The target is the transcriptional regulator CtsR from Staphylococcus.

Target sequence: MMHNMSDIIEQYIKQLFEEAEADVVEIQRANIAERFDCVPSQLNYVIKTRFTNEHGYEIESKRGGGGYIRITKIETKDHANYIKHLMSLIGTSLSQQQAYYIIDGLLENGLISEREAKMIAAVVDRETLKMDVAARDIIRANILKRLLPVINYY

Starting minibinder sequence: SKEAREAKEKALNEMLELPVAIYLYLIIFGTDEEKEDMKEIEDKIFDLEKGKITLEQLLEFVREKYAKRENYSEPMQEVLKKMIEALEEAIKKQ

In silico complex, binder last:
């Protein structure tokens, strides 16, 4: 599998958590740009797609974007805590994009297999739930709310 | 010029916004070839922002991938087609 620059930046940030043995890392935007010879928009893209609330992260940055990004990671090795976190993110409706972020987060944190991720994604996909948007988003939320406790139980 | 910069920025935003759902789809369902090709395209998109390549060069690159579309799933083919359309529009306004 090829690793592109976004993957490399993601891996670097995750390694900072491991090296610090901390739940919080602070990233200076200039340091990332210099280290990887990347534009600021690429770091923002990596944060937006790879370090989401659904993956177990909380992001803080200064308005204006010039200084640092603070990334707080919840304890995801405690699967019950991570499932509780995911349950709190799901309201009465859930978009397909949010569902796929949840599924990817479950896969990345080792709670489900690749086969299970594909099965769940197929069940909640808009092509499966052929109804108006509002109705399918409600049903999608209900499906995941029923599924998540089952994952934690086993 | 300002107009060319704005057209380039608009195309960049569209190319990154359009594939978010398909990007997530590919992570879960994509073949190794689809994932690798989309990652390569992503790097080229950021090369465009850095000024290392032109809109025309990126369009040619995406067209080369699209020419092999028989190897991709329909969702991947649709994303590539939309990227081509966005790039063609940006070049027209350049």
């Amino acid at each position: 599998m090829m690793h592109n620059m976004s993957d490399i930046i993601e891996q670097y940030i995750k390694q900072l958590f491991e090296e610090a043995e901390a739940d919080v890392v602070e990233i200076q935007r200039a340091n990332i740009a210099e280290r990887f010879d990347c534009v600021p928009s690429q770091l923002n893209y990596v944060i937006k797609t790879r370090f989401t609330n659904e993956h177990g992260y909380e992001i803080e940055s200064k308005r204006g974007g010039g200084g640092y990004i603070r990334i707080t990671k919840i304890e995801t090795k405690d699967h019950a805590n991570y499932i509780k976190h995911l349950m709190s993110l799901i309201g009465t409706s859930l978009s397909q994009q949010q569902a796929y972020y949840i599924i990817d987060g479950l896969l990345e944190n080792g709670l489900i297999s690749e086969r299970e991720a594909k099965m769940i994604a197929a069940v909640v996909d808009r092509e499966t739930l052929k109804m108006d948007v509002a109705a399918r988003d409600i049903i999608r939320a209900n499906i995941l709310k029923r599924l998540l406790p089952v994952i934690n139980y086993y | 010029s300002k107009e060319a910069r704005e057209a380039k920025e608009k195309a960049l935003n569209e190319m990154l916004e359009l594939p978010v759902a398909i990007y997530l789809y590919l992570i879960i369902f994509g073949t190794d070839e689809e994932k690798e090709d989309m990652k390569e395209i992503e790097d080229k998109i950021f090369d465009l922002e850095k000024g290392k390549i032109t809109l025309e060069q990126l369009l040619e690159f995406v067209r080369e991938k699209y020419a092999k579309r028989e190897n991709y799933s329909e969702p991947m083919q649709e994303v590539l087609k939309k990227m081509i359309e966005a790039l063609e529009e940006a070049i027209k306004k350049q």

All structures and binding effects described here are computed predictions, not experimental measurements.

Our model suggests that the first candidate, F to I at position 46, severely hinders recognition of the target. In the starting design, F46 on the binder's second helix rests against target Q42 and Y45. With isoleucine, the binder cannot be placed reliably on the target. A flat aromatic ring probably covers this patch in a way that a smaller, branched side chain cannot. The starting design remains the template, the best design so far, from which the next candidate is made.

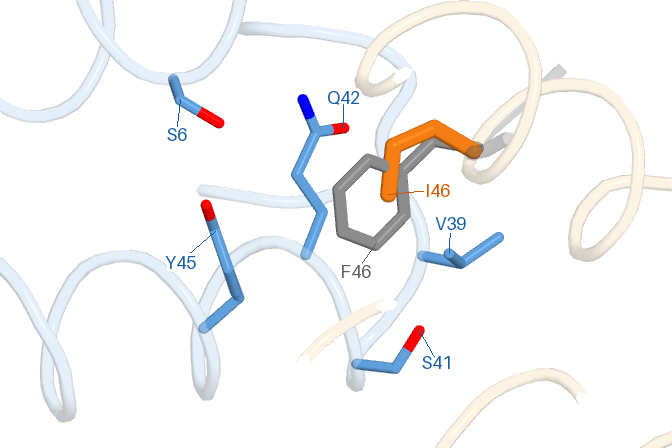
F to I at position 46, with the old side chain in gray, the new one in orange and target S6, V39, S41, Q42 and Y45 in blue. Dashes in these pictures mark polar contacts in a single prediction; the text follows the consensus of the predictions, so the two can differ.

The binder is next altered by E to F at position 49, and its predicted grip on the target is greatly loosened. E49, also on the second helix, lies against target V39 and hydrogen bonds to target S41. The candidate has no dependable bound structure, but phenylalanine cannot form that bond, and its bulk may suit the site poorly. E49 is retained.

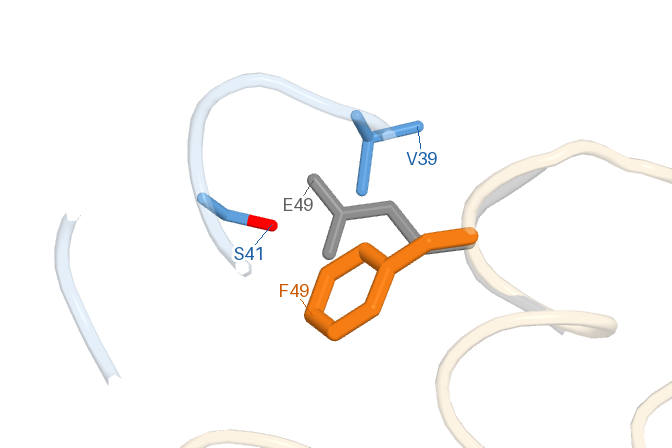
E to F at position 49, overlaid on the template's pose beside target V39 and S41.

Substituting V to E at position 20 is expected to improve binding greatly. On the first helix, V20 only grazes target Q97 and Y101, whereas E20 lies along target K48 and forms a salt bridge with it. Binder F46 also gains contact with target S41. The longer, acidic side chain appears to engage a basic residue that valine leaves unused. This candidate becomes the template.

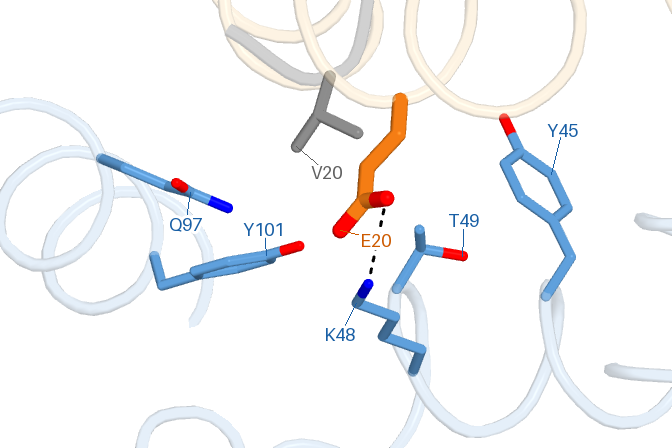
V to E at position 20, with target Y45, K48, T49, Q97 and Y101.

In simulations of the complex, the candidate with E to V at position 42 is predicted to bind less favorably than the template. From the second helix, E42 hydrogen bonds to target N4, S6 and Y45. Valine still touches Y45 but makes none of these bonds, which probably explains the decline. Binder E36 also loses contact with target M2, and binder K39 loses its hydrogen bond to that residue's backbone. The substitution is dropped.

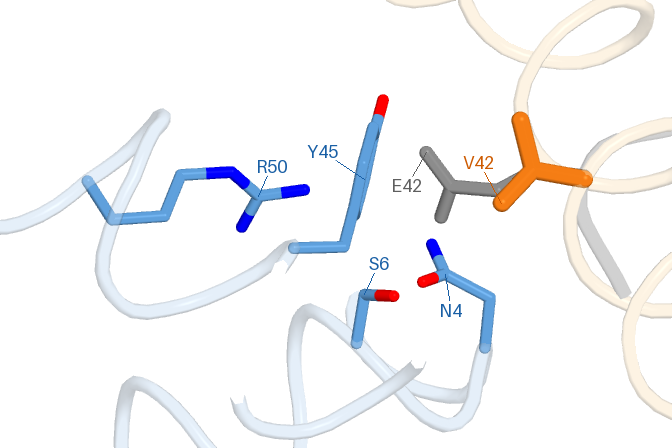
E to V at position 42, with target N4, S6, Y45 and R50.

The model suggests that E to I at position 36 has little effect on recognition. Either side chain at this second-helix position leans on target M2, so the contact does not seem to need a charge. Binder E20 picks up a contact with target T49 without evident benefit, and the template is unchanged.

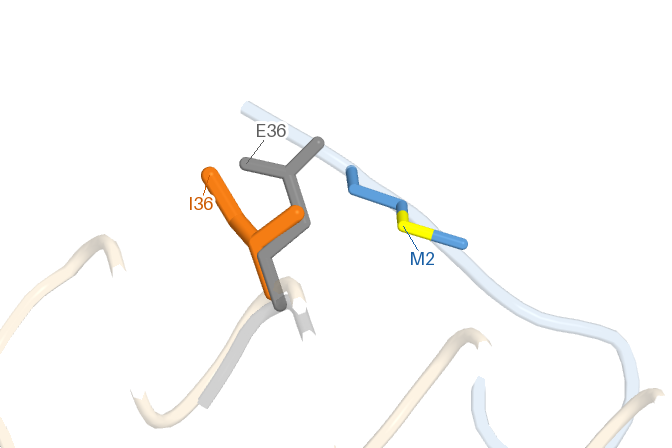
E to I at position 36, beside target M2.

Altering the binder by L to A at position 24 tightens its predicted grip. Both residues sit against target Y100 and Y101, but with alanine the neighboring binder residues make new contacts: P19 with target Y45, Y25 with target Y100, and the E20 backbone with target Q97 through a hydrogen bond. A smaller side chain plausibly lets the first helix settle closer to the tyrosines. The gain comes despite the loss of salt bridges from binder E20 to target K48 and from binder K52 to target D37, and of a hydrogen bond from binder D43 to the target M5 backbone. The template now carries E20 and A24.

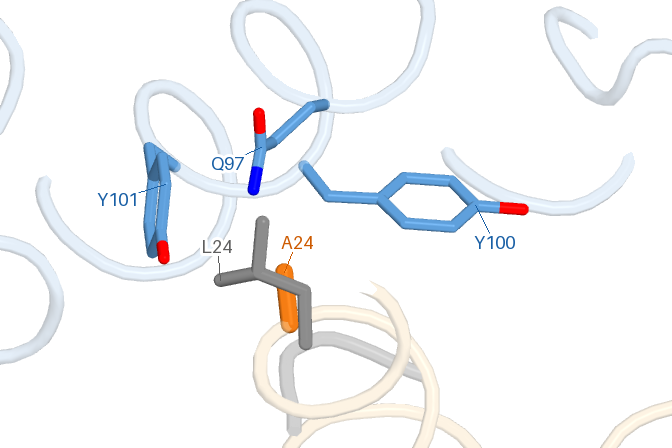
L to A at position 24, with target Q97, Y100 and Y101.

The substitution E to D at position 49 is expected to leave binding about as it is. Aspartate keeps both the contact with target V39 and the hydrogen bond to target S41. Set beside the phenylalanine result, this suggests that a suitable polar group matters more here than exact length. The template keeps E49.

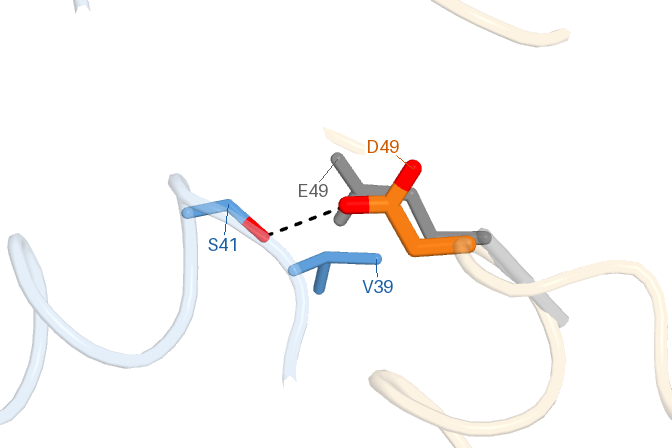
E to D at position 49, with target V39 and S41.

When modelled with the target, the candidate with P to G at position 19 binds about as favorably as the template. The proline ring on the first helix touches target Y45, while glycine hydrogen bonds to that residue through its backbone, perhaps an even trade. The salt bridge from binder E20 to target K48 returns without a net gain, so that pairing alone may not explain the value of E20. P19 stays.

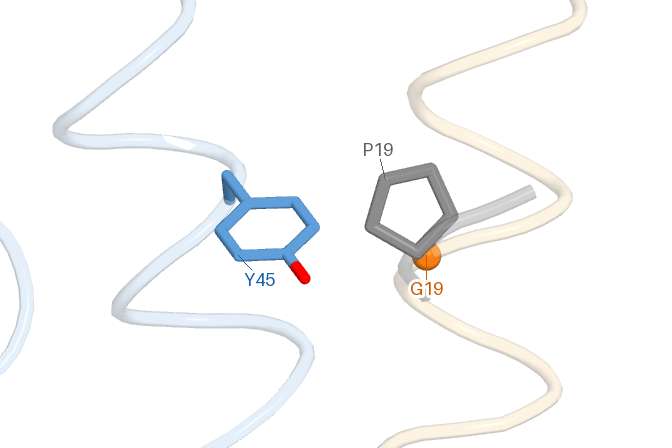
P to G at position 19, beside target Y45.

Our model suggests that E to I at position 36, now made in the template containing A24, again leaves recognition essentially unaffected. Isoleucine meets target M2 just as glutamate does, and no other contacts change. It is not carried forward.

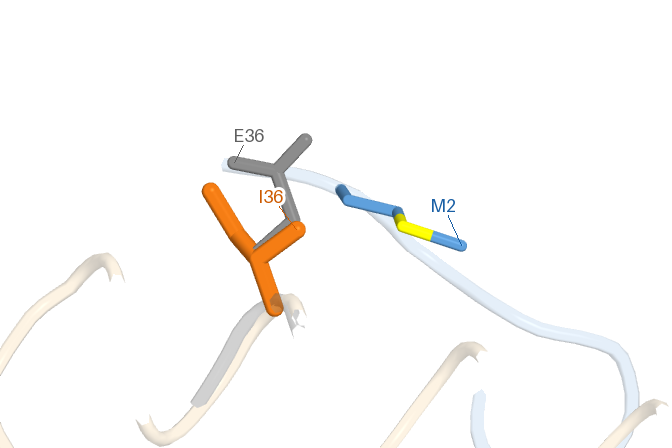
E to I at position 36 in the template containing A24, beside target M2.

The binder is then altered by I to N at position 27, which tightens its computed grip. I27 on the first helix places a hydrocarbon side chain against the acidic target residue D104. Asparagine keeps the contact and adds a hydrogen bond, and its amide is likely a better partner for a carboxylate. Nearby, binder Y23 gains contact with target Y101, and binder I28 with target A117. Binder E20 shifts its backbone hydrogen bond from target Q97 to Y101 and leaves target Y45. N27 joins E20 and A24 in the template.

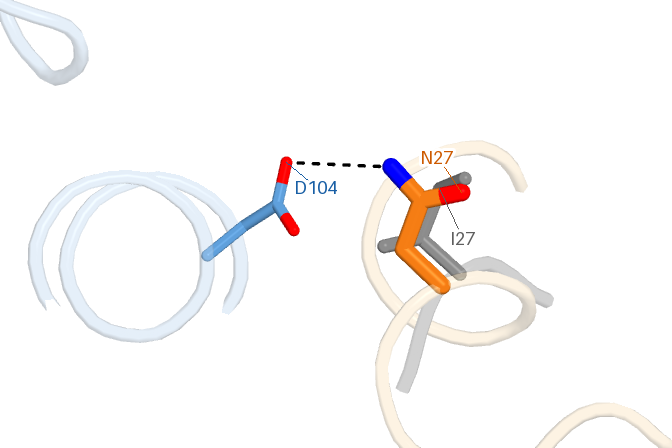
I to N at position 27, beside target D104.

Changing I to W at position 28 is expected to weaken binding sharply. I28, on the first helix, nestles among target Y100, I103, A117, K118 and A121, and its backbone hydrogen bonds to K118. Tryptophan touches all of these, reaches target L107 and hydrogen bonds to target D104. However, the backbone bond is lost, binder E20 and Y23 lose their links to target Y101, and binder N27 sits less snugly against D104. The large ring may be accommodated only by disturbing the rest of the helix's fit. I28 is retained.

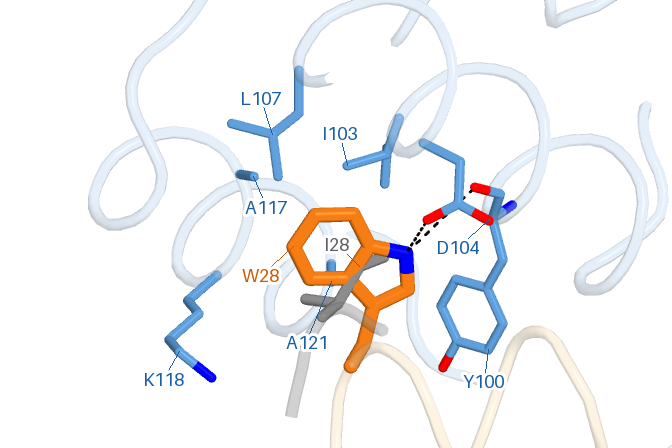
I to W at position 28, among target Y100, I103, D104, L107, A117, K118 and A121.

In the simulated complex, E to D at position 49, repeated with N27 present, gives a candidate predicted to bind about as favorably as the template. The shorter acid again preserves the interactions with target V39 and S41. Binder D43 loses contact with target N4 at no apparent cost, and the template stays as it is.

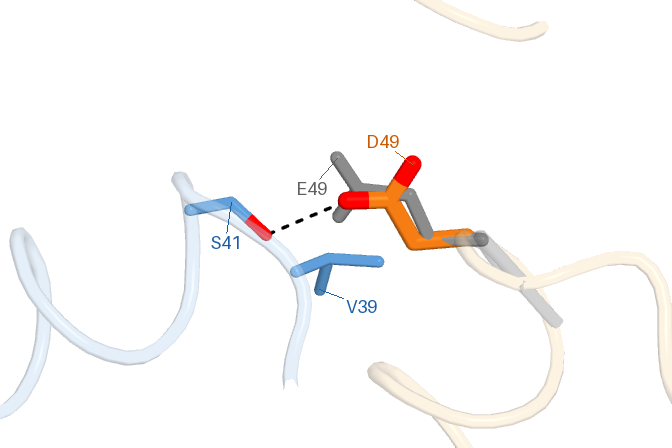
E to D at position 49 in the template containing N27, with target V39 and S41.

The model suggests that I to K at position 28 strongly hinders recognition. Lysine forms a salt bridge with target D104 and still touches target I103 and A121, but gives up target Y100, A117 and K118. Binder N27 loses its hydrogen bond to D104, and binder E20 and Y23 again part from target Y101. Both lysine and tryptophan thus engage D104 while the hold of N27 on it diminishes, which suggests that position 28 is better served by a compact nonpolar side chain. The substitution is dropped.

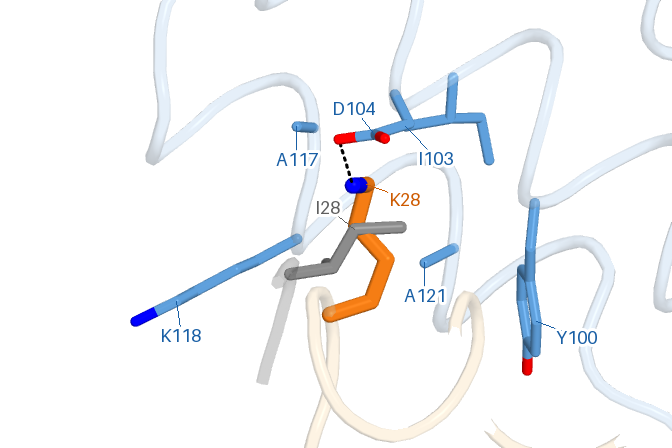
I to K at position 28, among target Y100, I103, D104, A117, K118 and A121.

With the substitution I to L at position 22, the binder's predicted grip stays much as it was. Neither side chain at this first-helix position makes lasting contact with the target, and the two are chemically alike, so little change is unsurprising. The template keeps I22.

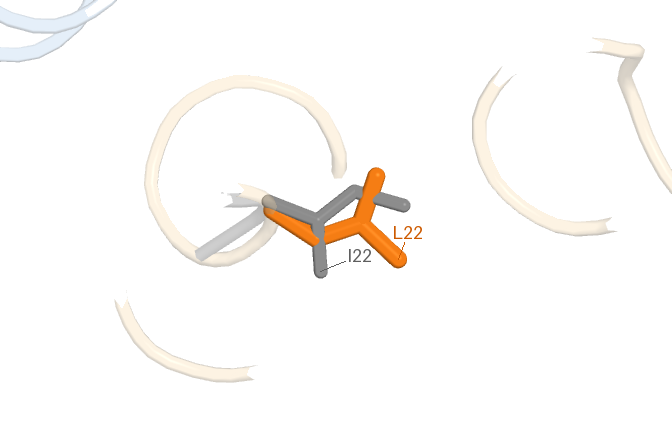
I to L at position 22, with no target residue near enough to be drawn.

Substituting A to V at position 24 is expected to leave binding roughly unchanged. Valine keeps the contacts with target Y100 and Y101 and also reaches target D104. Among the surrounding shifts, binder A21 gains a backbone hydrogen bond to target Q97, while binder E20 and Y23 lose their links to Y101. The site apparently has room for valine, although the longer leucine fits less well. A24 is retained.

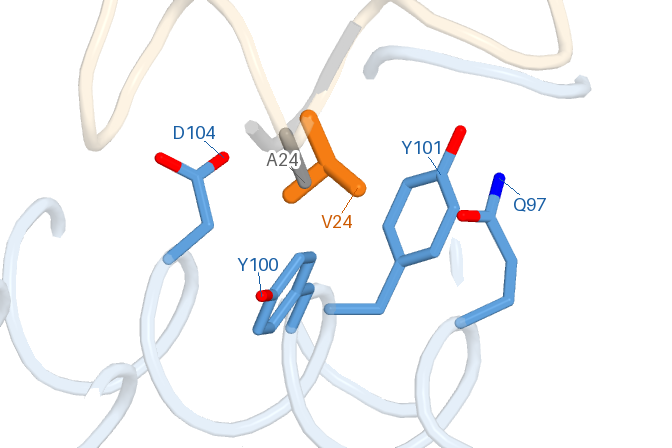
A to V at position 24, with target Q97, Y100, Y101 and D104.

The best design overall combines V to E at position 20, L to A at position 24 and I to N at position 27. It is predicted to bind far better than the starting design, and its interface is modelled with confidence.

Final sequence: SKEAREAKEKALNEMLELPEAIYAYLNIFGTDEEKEDMKEIEDKIFDLEKGKITLEQLLEFVREKYAKRENYSEPMQEVLKKMIEALEEAIKKQ

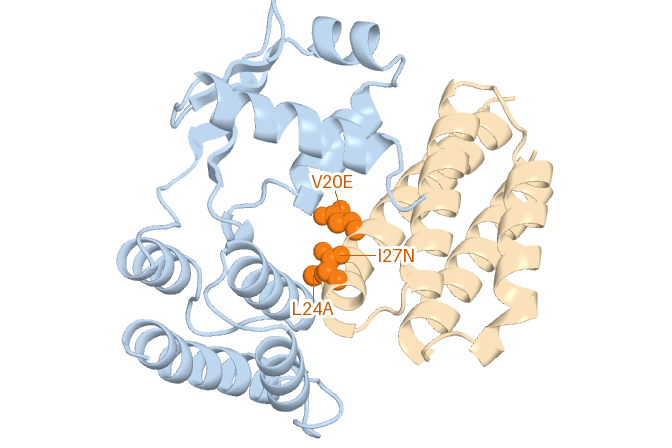
The final complex, with the target in pale blue, the binder in pale orange and the substituted side chains E20, A24 and N27 as orange spheres.

Against CtsR, the predictions favor an interface carried by two binder helices. On the first, they favor glutamate at position 20 near target K48, a small residue such as alanine or valine at 24 against target Y100 and Y101, a hydrogen-bonding amide at 27 for target D104, and a compact hydrophobic residue at 28 beside target I103 and A121. On the second, they favor glutamate at 42 to bond with target N4 and Y45, an aromatic ring at 46 over target Q42 and Y45, and either acidic residue at 49 for target S41. Binder positions 19, 22 and 36 tolerate the substitutions tried. The predictions disfavor valine at 20 or 42, leucine at 24 and isoleucine at 27. They also weigh heavily against isoleucine at 46, phenylalanine at 49, and tryptophan or lysine at 28, even though the last two add interactions of their own.